The target is a UbiC transcription regulator-associated domain-containing protein from Candidatus Rokubacteria bacterium.

Target sequence: MNRQYYALTSQNPQLLGWRIVGLGVTAAEAERVAIATLPPLRADDLFAQTDHRNLRIVSRTEARRRYGITDHVVTSYYETDADRFLGDHQEA

Starting nanobody, numbered sequentially along the chain: DVQLQESGGGLVQAGGSLRLSCAASGSTSSIFAMGWWRQAPGKEREFVARILDDGDTLLADSVKGRFTISIDSAENTLALQMNRLKPEDTAVYYCFAYQNTFYWGQGTQVTVSS

Folding the sequences together gives this model.
């Protein structure tokens, strides 16, 4: 097992669920990857503060059982894709 | 599947304010984005605002400075604060969530009288 720890965070777990922001063979590695991925803490960045505050480092088993994380890659969202799907003035 | 429930619509005079809310339930793991679109009678659907799972926001130019999209941590809902409302803001407002596909609420009516 090359990666057994997940770093998870959320802006609001009840609304959005949890997302992966780091992976590692050790908890320390997963956390280090997450810190490098998240925006740095700043007094004027409440979203960064929330993501850092909610950061959890958990085993793969716990991520699946308690946090609803699956192994599939979640599709990235871009505003352009939403506009193409929703803003098409042609009938669906 | 994700189920969405909007609330907070209604009738308001021009210059007034409304706050829309959207709750998500069902299989809500890893929602990437939530937001609002609107549709006025006889008009095409129009993007209003969205927030990404890291908090990044985008508002349509027509509502910038008047509308704010946010996550309400007390209610665990998506909120759209609409200030300085104009008659042209009259529409049905639809909440959406994107997970692996788009999910939509039934819509809530906002009517702004002159």
């Amino acid at each position: 097992m090359n990666r057994q720890y997940y770093a998870l965070t959320s802006q609001n777990p009840q609304l959005l669920g949890w997302r992966i922001v780091g992976l590692g063979v050790t908890a320390a590695e997963a956390e280090r990857v997450a810190i490098a991925t998240l925006p740095p803490l700043r007094a004027d960045d409440l979203f960064a503060q929330t993501d850092h505050r909610n950061l959890r480092i958990v085993s793969r088993t716990e991520a699946r059982r308690r946090y609803g994380i699956t192994d599939h890659v979640v599709t990235s969202y871009y505003e352009t894709d939403a506009d193409r799907f929703l803003g098409d003035h042609q009938e669906a | 599947d994700v189920q969405l429930q909007e609330s907070g619509g209604g009738l308001v005079q021009a210059g007034g304010s409304l706050r829309l809310s959207c709750a998500a339930s069902g299989s809500t793991s890893s929602i990437f984005a939530m937001g609002w679109w609107r549709q006025a009678p006889g008009k095409e659907r129009e993007f209003v605002a969205r927030i990404l799972d890291d908090g990044d926001t985008l508002l349509a130019d027509s509502v910038k400075g008047r509308f704010t999209i946010s996550i309400d941590s007390a209610e665990n809902t998506l909120a759209l604060q609409m200030n300085r409302l104009k008659p042209e803001d009259t529409a049905v407002y639809y909440c959406f969530a994107y997970q692996n596909t788009f999910y939509w609420g039934q819509g809530t009516q906002v009517t702004v009288s002159s």

All structures and binding effects here come from computation, and none has been measured.

## Candidate 1

With alanine 33 to tryptophan and glycine 55 to valine, does the nanobody retain less predicted affinity than the starting design? Yes, far less. Ala33 in CDR1 has no stable target contact, and Gly55 in CDR2 only grazes the target's Gln11 and Phe47. Enlarging both may crowd the interface, but the candidate cannot be placed reliably enough to tell. The starting sequence remains the working design.

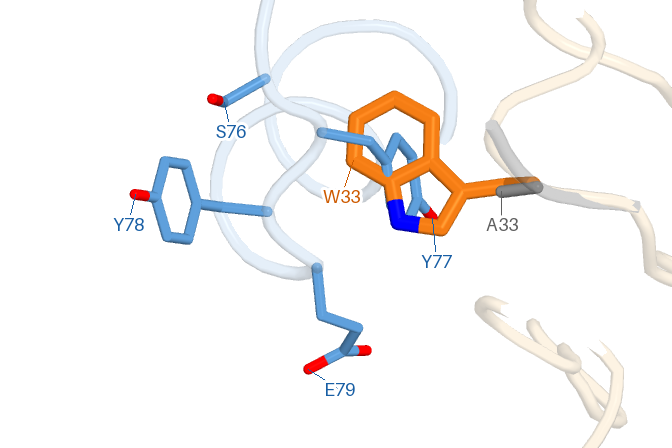
Alanine 33 to tryptophan, laid onto the earlier pose near target Ser76 to Glu79, with the old side chain gray, the new one orange and target residues blue. Throughout, dashed lines are the polar contacts of just the one model drawn; the description keeps to bonds found in a majority of the models.

## Candidate 2

If built with serine 30, methionine 34 and isoleucine 51 each to phenylalanine, plus tyrosine 98 to tryptophan, would the nanobody beat the working design? Probably not; it is predicted to fall far short. Originally, Ser30 hydrogen-bonds to the backbone of target Leu16 and Trp18, Met34 rests against target Leu15 and Leu16, and Ile51 meets target Phe47. So many larger rings may not fit together, though no dependable pose emerges to show it.

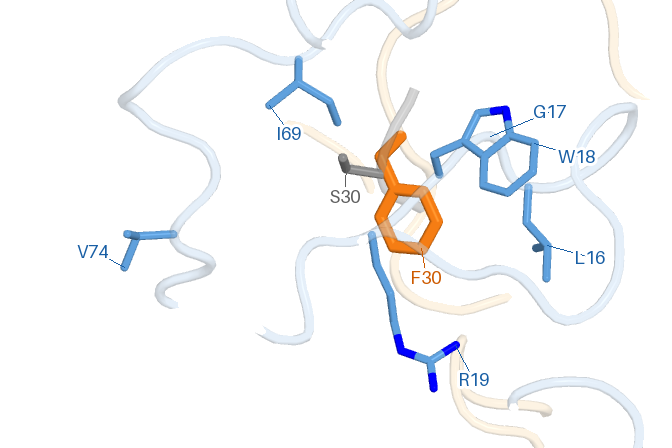
Serine 30 to phenylalanine, with target Leu16 to Arg19.

## Candidate 3

What is the predicted consequence of phenylalanine 32 to lysine, tyrosine 98 to arginine, asparagine 100 to histidine and phenylalanine 102 to aspartate? Enhanced binding. The pose shifts, and His100 in CDR3 settles against target His72, where asparagine had no steady partner. Lys32 and Arg98 make only glancing contacts, while Asp102 gives up phenylalanine's hold on target Phe85 and Leu86. Positive charges may suit the target's acidic tail, but no mutation can be credited alone. All four enter the working design.

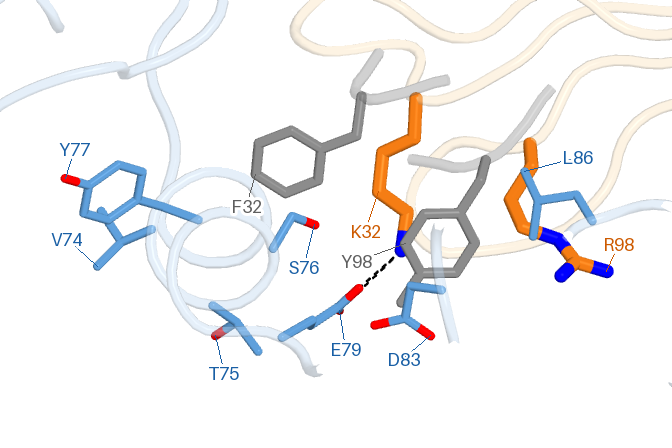
Tyrosine 98 to arginine and phenylalanine 32 to lysine, with target Ser76, Glu79, Asp83 and Leu86.

## Candidate 4

Suppose someone swaps in threonine 28 to isoleucine, lysine 32 to phenylalanine, arginine 98 to tyrosine and histidine 100 to asparagine. Is that an upgrade? No, the prediction is more of a wash. In a shifted pose, Phe32 meets target Tyr78 and Asp81, while Tyr98 hydrogen-bonds to target Arg84 and leans on Phe85. Ile28 trades a backbone bond with target Gly17 for contact with Leu16, and Asn100 loses target His72. Gains and losses seem to cancel, and the working design stays.

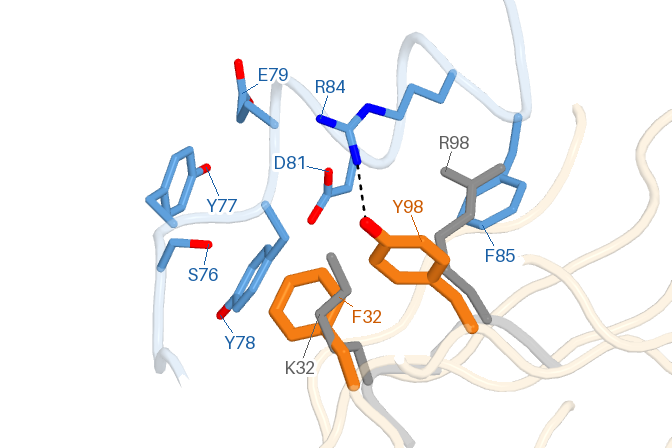
Arginine 98 to tyrosine and lysine 32 to phenylalanine, with target Tyr78, Asp81, Arg84 and Phe85.

## Candidate 5

How does a candidate with lysine 32 to arginine and arginine 50 to proline fare? Far worse, by prediction. Lys32 only brushes target Ser76, and Arg50 does the same with target Phe85 and Leu86, so little direct contact is at stake. Proline may distort the strand leading into CDR2, but without a reliable pose that remains a guess.

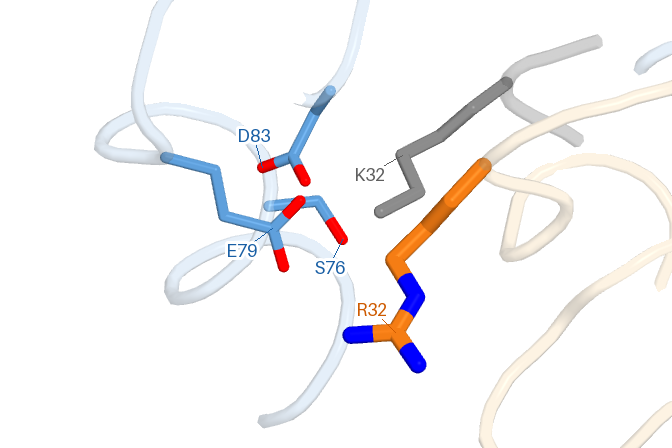
Lysine 32 to arginine, laid onto the earlier pose near target Ser76, Glu79 and Asp83.

## Candidate 6

Does the pairing of alanine 33 to isoleucine and glycine 55 to proline retain less predicted affinity than the working design? Yes, much less. Neither original residue grips the target, and the new complex is too uncertain to read. Glycine allows backbone angles that proline forbids, so a disturbed CDR2 turn is one possible cause.

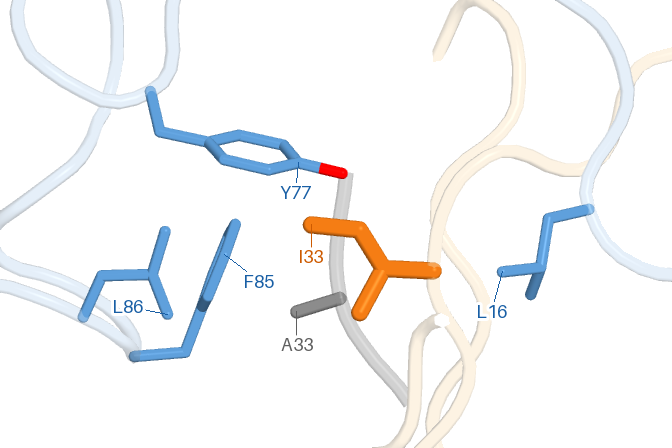
Alanine 33 to isoleucine, with target Leu16, Tyr77, Phe85 and Leu86.

## Candidate 7

Would a nanobody with serine 29 to glycine, leucine 52 to valine, aspartate 53 to glycine and aspartate 54 to leucine beat the working design? Probably not; it is expected to fall short. The pose moves, bringing Val52 against target Glu79 and Leu54 against target Val21, Leu38, Asp51 and Thr75. However, position 29 loses its hydrogen bond to the backbone of target Gly68, and position 53 loses its bond and close contact with target Arg19. The new contacts apparently do not compensate.

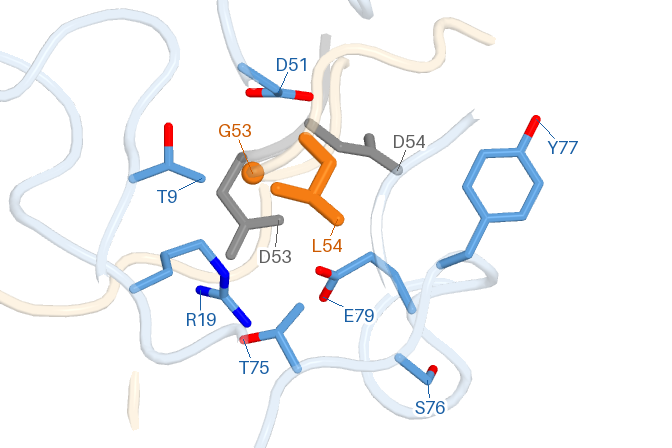
Aspartate 54 to leucine and aspartate 53 to glycine, with target Arg19, Asp51 and Thr75.

## Candidate 8

What do threonine 28 to serine and glycine 55 to histidine do to predicted binding? They reduce it sharply. His55 presses against target Gln11 and Phe47, but the pose shifts and position 28 loses its backbone bond with target Gly17. Candidate 4 gave up that bond at no net cost, which casts suspicion on replacing Gly55.

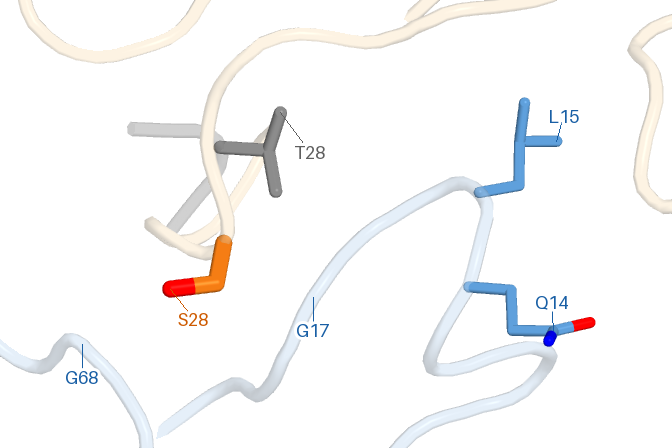
Threonine 28 to serine, with target Gln14, Leu15, Gly17 and Gly68.

## Candidate 9

Suppose alanine 33 to aspartate and aspartate 53 to serine go in together. Is that an upgrade? No, it is a large predicted downgrade. Ser53 keeps the backbone hydrogen bond to target Arg19 but no longer lies snugly against it. Asp33 puts a charge against the hydrophobic ring of target Phe85, probably a poor match. Nearby, the nanobody's Ser30 and Ile31 lose hydrogen bonds to the backbone of target Trp18 and Leu16, respectively.

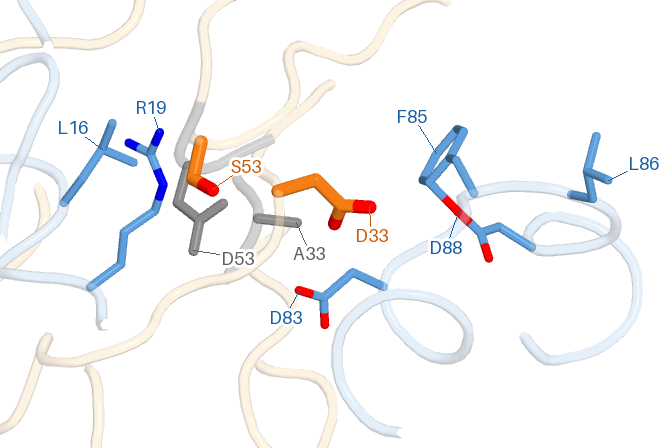
Aspartate 53 to serine and alanine 33 to aspartate, with target Leu16, Arg19 and Phe85.

## Candidate 10

How does serine 30 to tyrosine, with isoleucine 51 to leucine, compare with the working design? It is predicted to fare better. Tyr30 gives up serine's bonds to the backbone of target Leu16 and Trp18 and spreads its ring across Arg19, Val73 and Ser76. Position 51 has no steady contact before or after, while the nanobody's framework Phe47 reaches target His89. The added contact surface may explain the gain, and both mutations are carried forward.

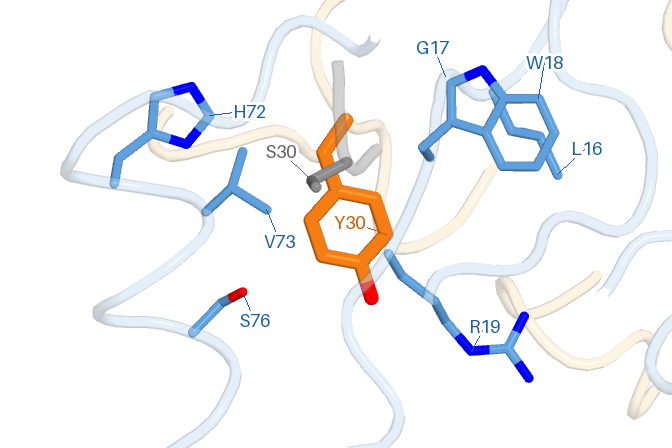
Serine 30 to tyrosine, with target Trp18, Arg19, Val73 and Ser76.

## Candidate 11

With leucine 52 to glutamine, glycine 55 to phenylalanine, leucine 58 to arginine and arginine 98 to serine, is less affinity predicted? Yes, far less. In the current working design, Arg98 touches target Leu86 and forms a salt bridge with Asp88, and serine does neither. Phe55 meets target Gln11 and Asp51, while Gln52 and Arg58 add little. As the pose shifts, Tyr30 leaves target Val73 and Ser76, and Lys32 loses a salt bridge with target Glu79.

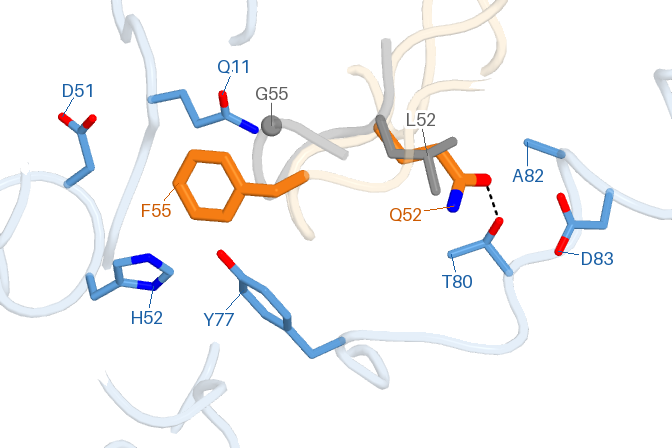
Glycine 55 to phenylalanine and leucine 52 to glutamine, with target Gln11, Asp51 and Ala82.

## Candidate 12

Would threonine 28 to leucine, arginine 50 to glutamine, aspartate 53 to asparagine and aspartate 54 to tyrosine improve on the working design? Probably not; they are predicted to come out even. Asn53 preserves both the backbone bond and the close fit with target Arg19, suggesting that shape matters more here than charge. Leu28 gains contact with target Leu15, and Gln50 meets target Phe85 and bonds to the backbone of Leu86. Against that, Tyr54 forfeits aspartate's salt bridge with target Arg84. None is kept.

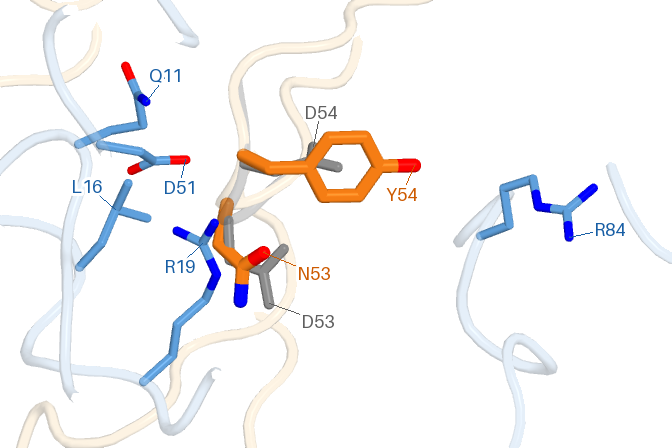
Aspartate 53 to asparagine and aspartate 54 to tyrosine, with target Gln11, Arg19 and Arg84.

## Candidate 13

What follows for binding from serine 29 to leucine and aspartate 53 to valine? A predicted reduction. Ser29 pairs its backbone with target Trp18 and hydrogen-bonds to His72, whereas leucine merely rests against Trp18. Val53 still touches target Arg19 but loses the hydrogen bond. The pose shifts and loosens the contacts of Tyr30 and Lys32, so hydrophobic contact seems a poor substitute for these bonds.

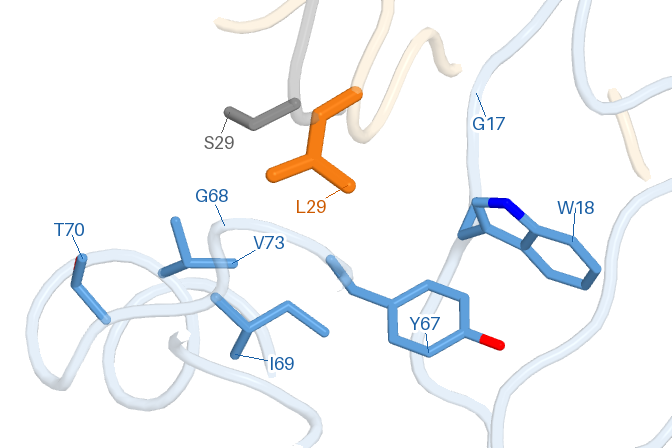
Serine 29 to leucine, with target Gly17, Trp18, Tyr67 and Gly68.

## Candidate 14

Are serine 29 to alanine and histidine 100 to methionine an upgrade? No, a predicted downgrade. Ala29 lacks serine's hydroxyl and loses the bonds to target Trp18 and His72, while Met100 also lets go of His72. The shifted nanobody gains contact with target Phe85 but loses salt bridges to Glu79 and Arg84. Since position 100 changed without net cost in candidate 4, Ser29 may be the more important loss.

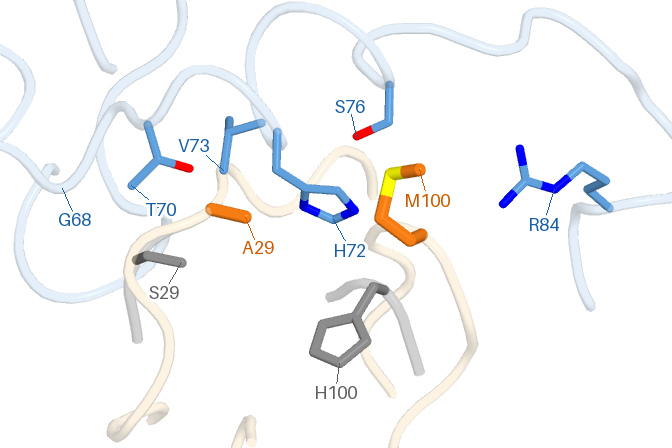
Serine 29 to alanine and histidine 100 to methionine, with target Gly68, His72 and Val73.

## Candidate 15

How does the nanobody fare with alanine 33 to leucine and phenylalanine 96 to tryptophan? About equally, by prediction, so the working design stays. Trp96 reaches target Leu86, where phenylalanine had no steady contact, and Leu33 loses alanine's faint touch on that residue. Elsewhere, Ser29 gains target Gly68 and the nanobody's Phe47 leaves target His89. Position 33 can evidently take a larger side chain, so bulk there is not enough to explain candidates 1 and 6.

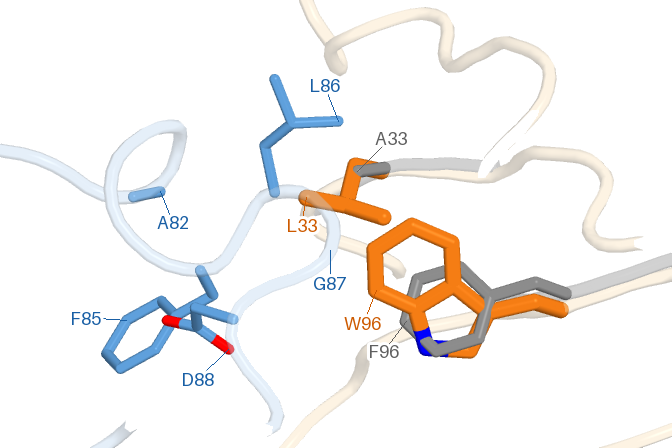
Phenylalanine 96 to tryptophan and alanine 33 to leucine, with target Phe85, Leu86 and Asp88.

## Candidate 16

Do lysine 32 to isoleucine and phenylalanine 96 to tyrosine leave less predicted affinity? Yes, they do. Isoleucine cannot keep lysine's salt bridge with target Glu79, and neither residue at 96 holds the target. The bridge from Asp54 to target Arg84 also disappears. Lost charge pairing is a plausible cause, since Ile32, unlike Phe32 in candidate 4, finds no replacement contact.

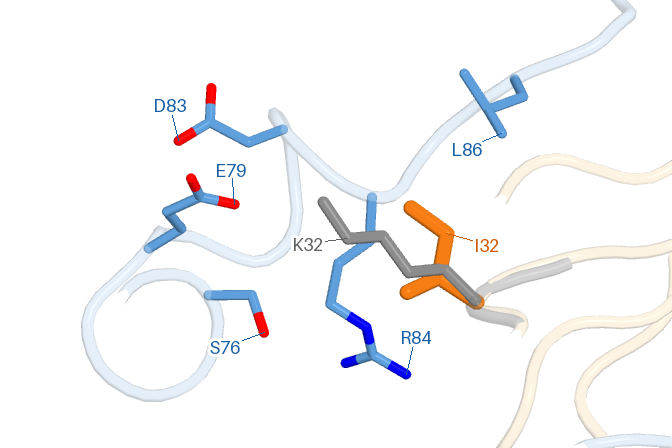
Lysine 32 to isoleucine, with target Ser76, Glu79 and Asp83.

## Candidate 17

Built with serine 29 to tyrosine and leucine 52 to tyrosine, would the nanobody beat the working design? Probably not; it is predicted to bind less well. Where leucine only grazed target Arg84, Tyr52 lies against it and hydrogen-bonds to its backbone and to Asp88. Tyr29, however, exchanges the bonds with target Trp18 and His72 for contact with Gly68. Its hydroxyl sits much farther out than serine's, which may be why it cannot stand in.

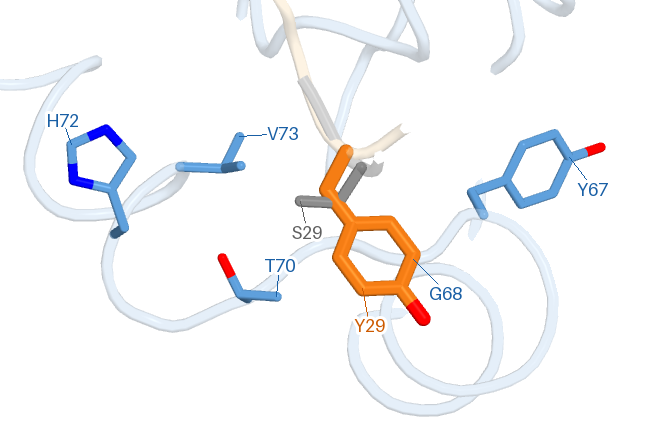
Serine 29 to tyrosine, with target Tyr67, Gly68 and His72.

## Candidate 18

What is the effect of glycine 55 to isoleucine, phenylalanine 96 to methionine, arginine 98 to phenylalanine and glutamine 99 to asparagine? Greatly reduced binding is predicted. Phe98 meets target Phe85 but surrenders Leu86 and the salt bridge with Asp88. The shorter Asn99 no longer reaches target His72, and Met96 adds nothing. Ile55 presses on target Phe47, and the pose shifts much as in candidate 11, again loosening Tyr30 and Lys32.

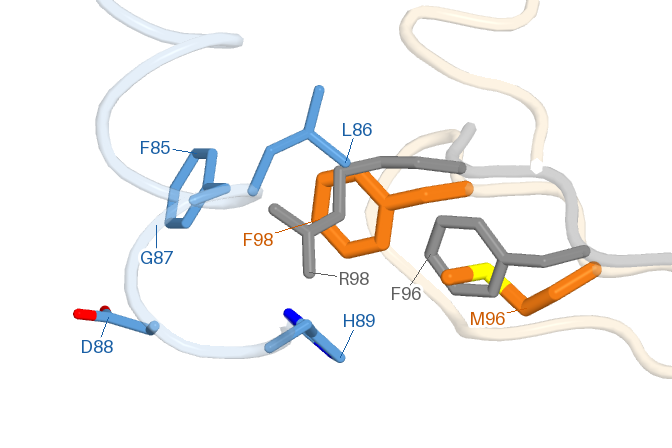
Arginine 98 to phenylalanine and phenylalanine 96 to methionine, with target Phe85, Leu86 and Asp88.

## Candidate 19

Suppose someone swaps in tyrosine 30 to glycine and aspartate 56 to asparagine. Is that an upgrade? Yes, a predicted upgrade, and both are kept. Gly30 gives up the ring's contacts with target Arg19, Val73 and Ser76 but pairs its backbone with Trp18. Thr28 and Ser29 gain bonds to the backbone of target Gly17 and Trp18, although Ile31 loses its bond to target Leu16 and Asp54 its salt bridge. Glycine may let CDR1 lie closer to the target. Position 56 makes no steady contact either way, but an indirect contribution is possible.

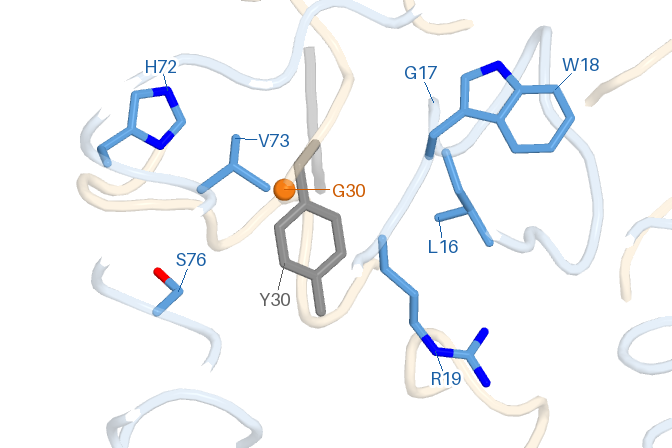
Tyrosine 30 to glycine, with target Trp18, Arg19, Val73 and Ser76.

## What the predictions favor

Candidate 19 is the best design overall, with a confidently modelled interface and far better predicted binding than the start. It carries Gly30, Lys32, Leu51, Asn56, Arg98, His100 and Asp102.

Final sequence: DVQLQESGGGLVQAGGSLRLSCAASGSTSGIKAMGWWRQAPGKEREFVARLLDDGNTLLADSVKGRFTISIDSAENTLALQMNRLKPEDTAVYYCFARQHTDYWGQGTQVTVSS

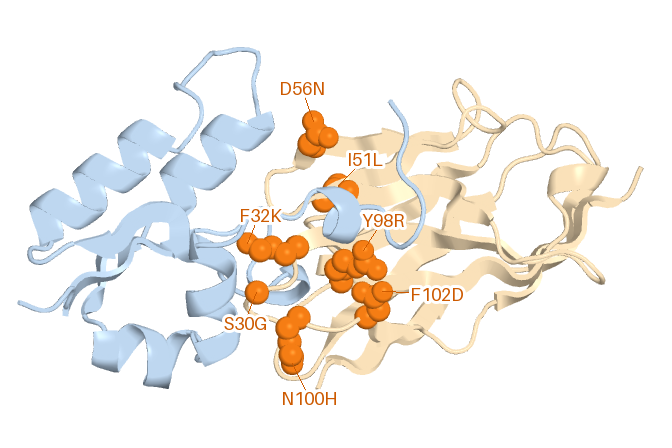
The final complex, with the target pale blue, the nanobody pale orange and side chains that differ from the start as orange spheres.

The predictions favor a CDR1 that hydrogen-bonds to the target's backbone, with Thr28 at Gly17, Ser29 at Trp18 and Tyr67, and Gly30 at Trp18. Position 29 seems to need small, polar serine, while position 30 accepts tyrosine but does best in the design with glycine. Hydrophobic Ile31, Met34 and framework Ile71 cover the target's Leu15 and Leu16 patch, and framework Asn76 bonds to target Asn12 and Gln14.

Position 53 favors aspartate or asparagine against target Arg19. Polar Gln99 and His100 meet target His72, Ala33 and Leu52 meet target Phe85, and the nanobody's Phe47 meets target His89. Lys32 and Arg98 can pair with the target's acidic residues, though those salt bridges are not among the final design's main contacts.

The predictions argue against replacing Gly55 or Ser29: every candidate that changes the former does far worse, and every one that changes the latter does worse, although always alongside other mutations. Proline in CDR2 and a negative charge at 33 also look risky. Above all, they disfavor extra contacts won at the cost of shifting the nanobody and breaking its hydrogen bonds along the target's Leu16 to Arg19.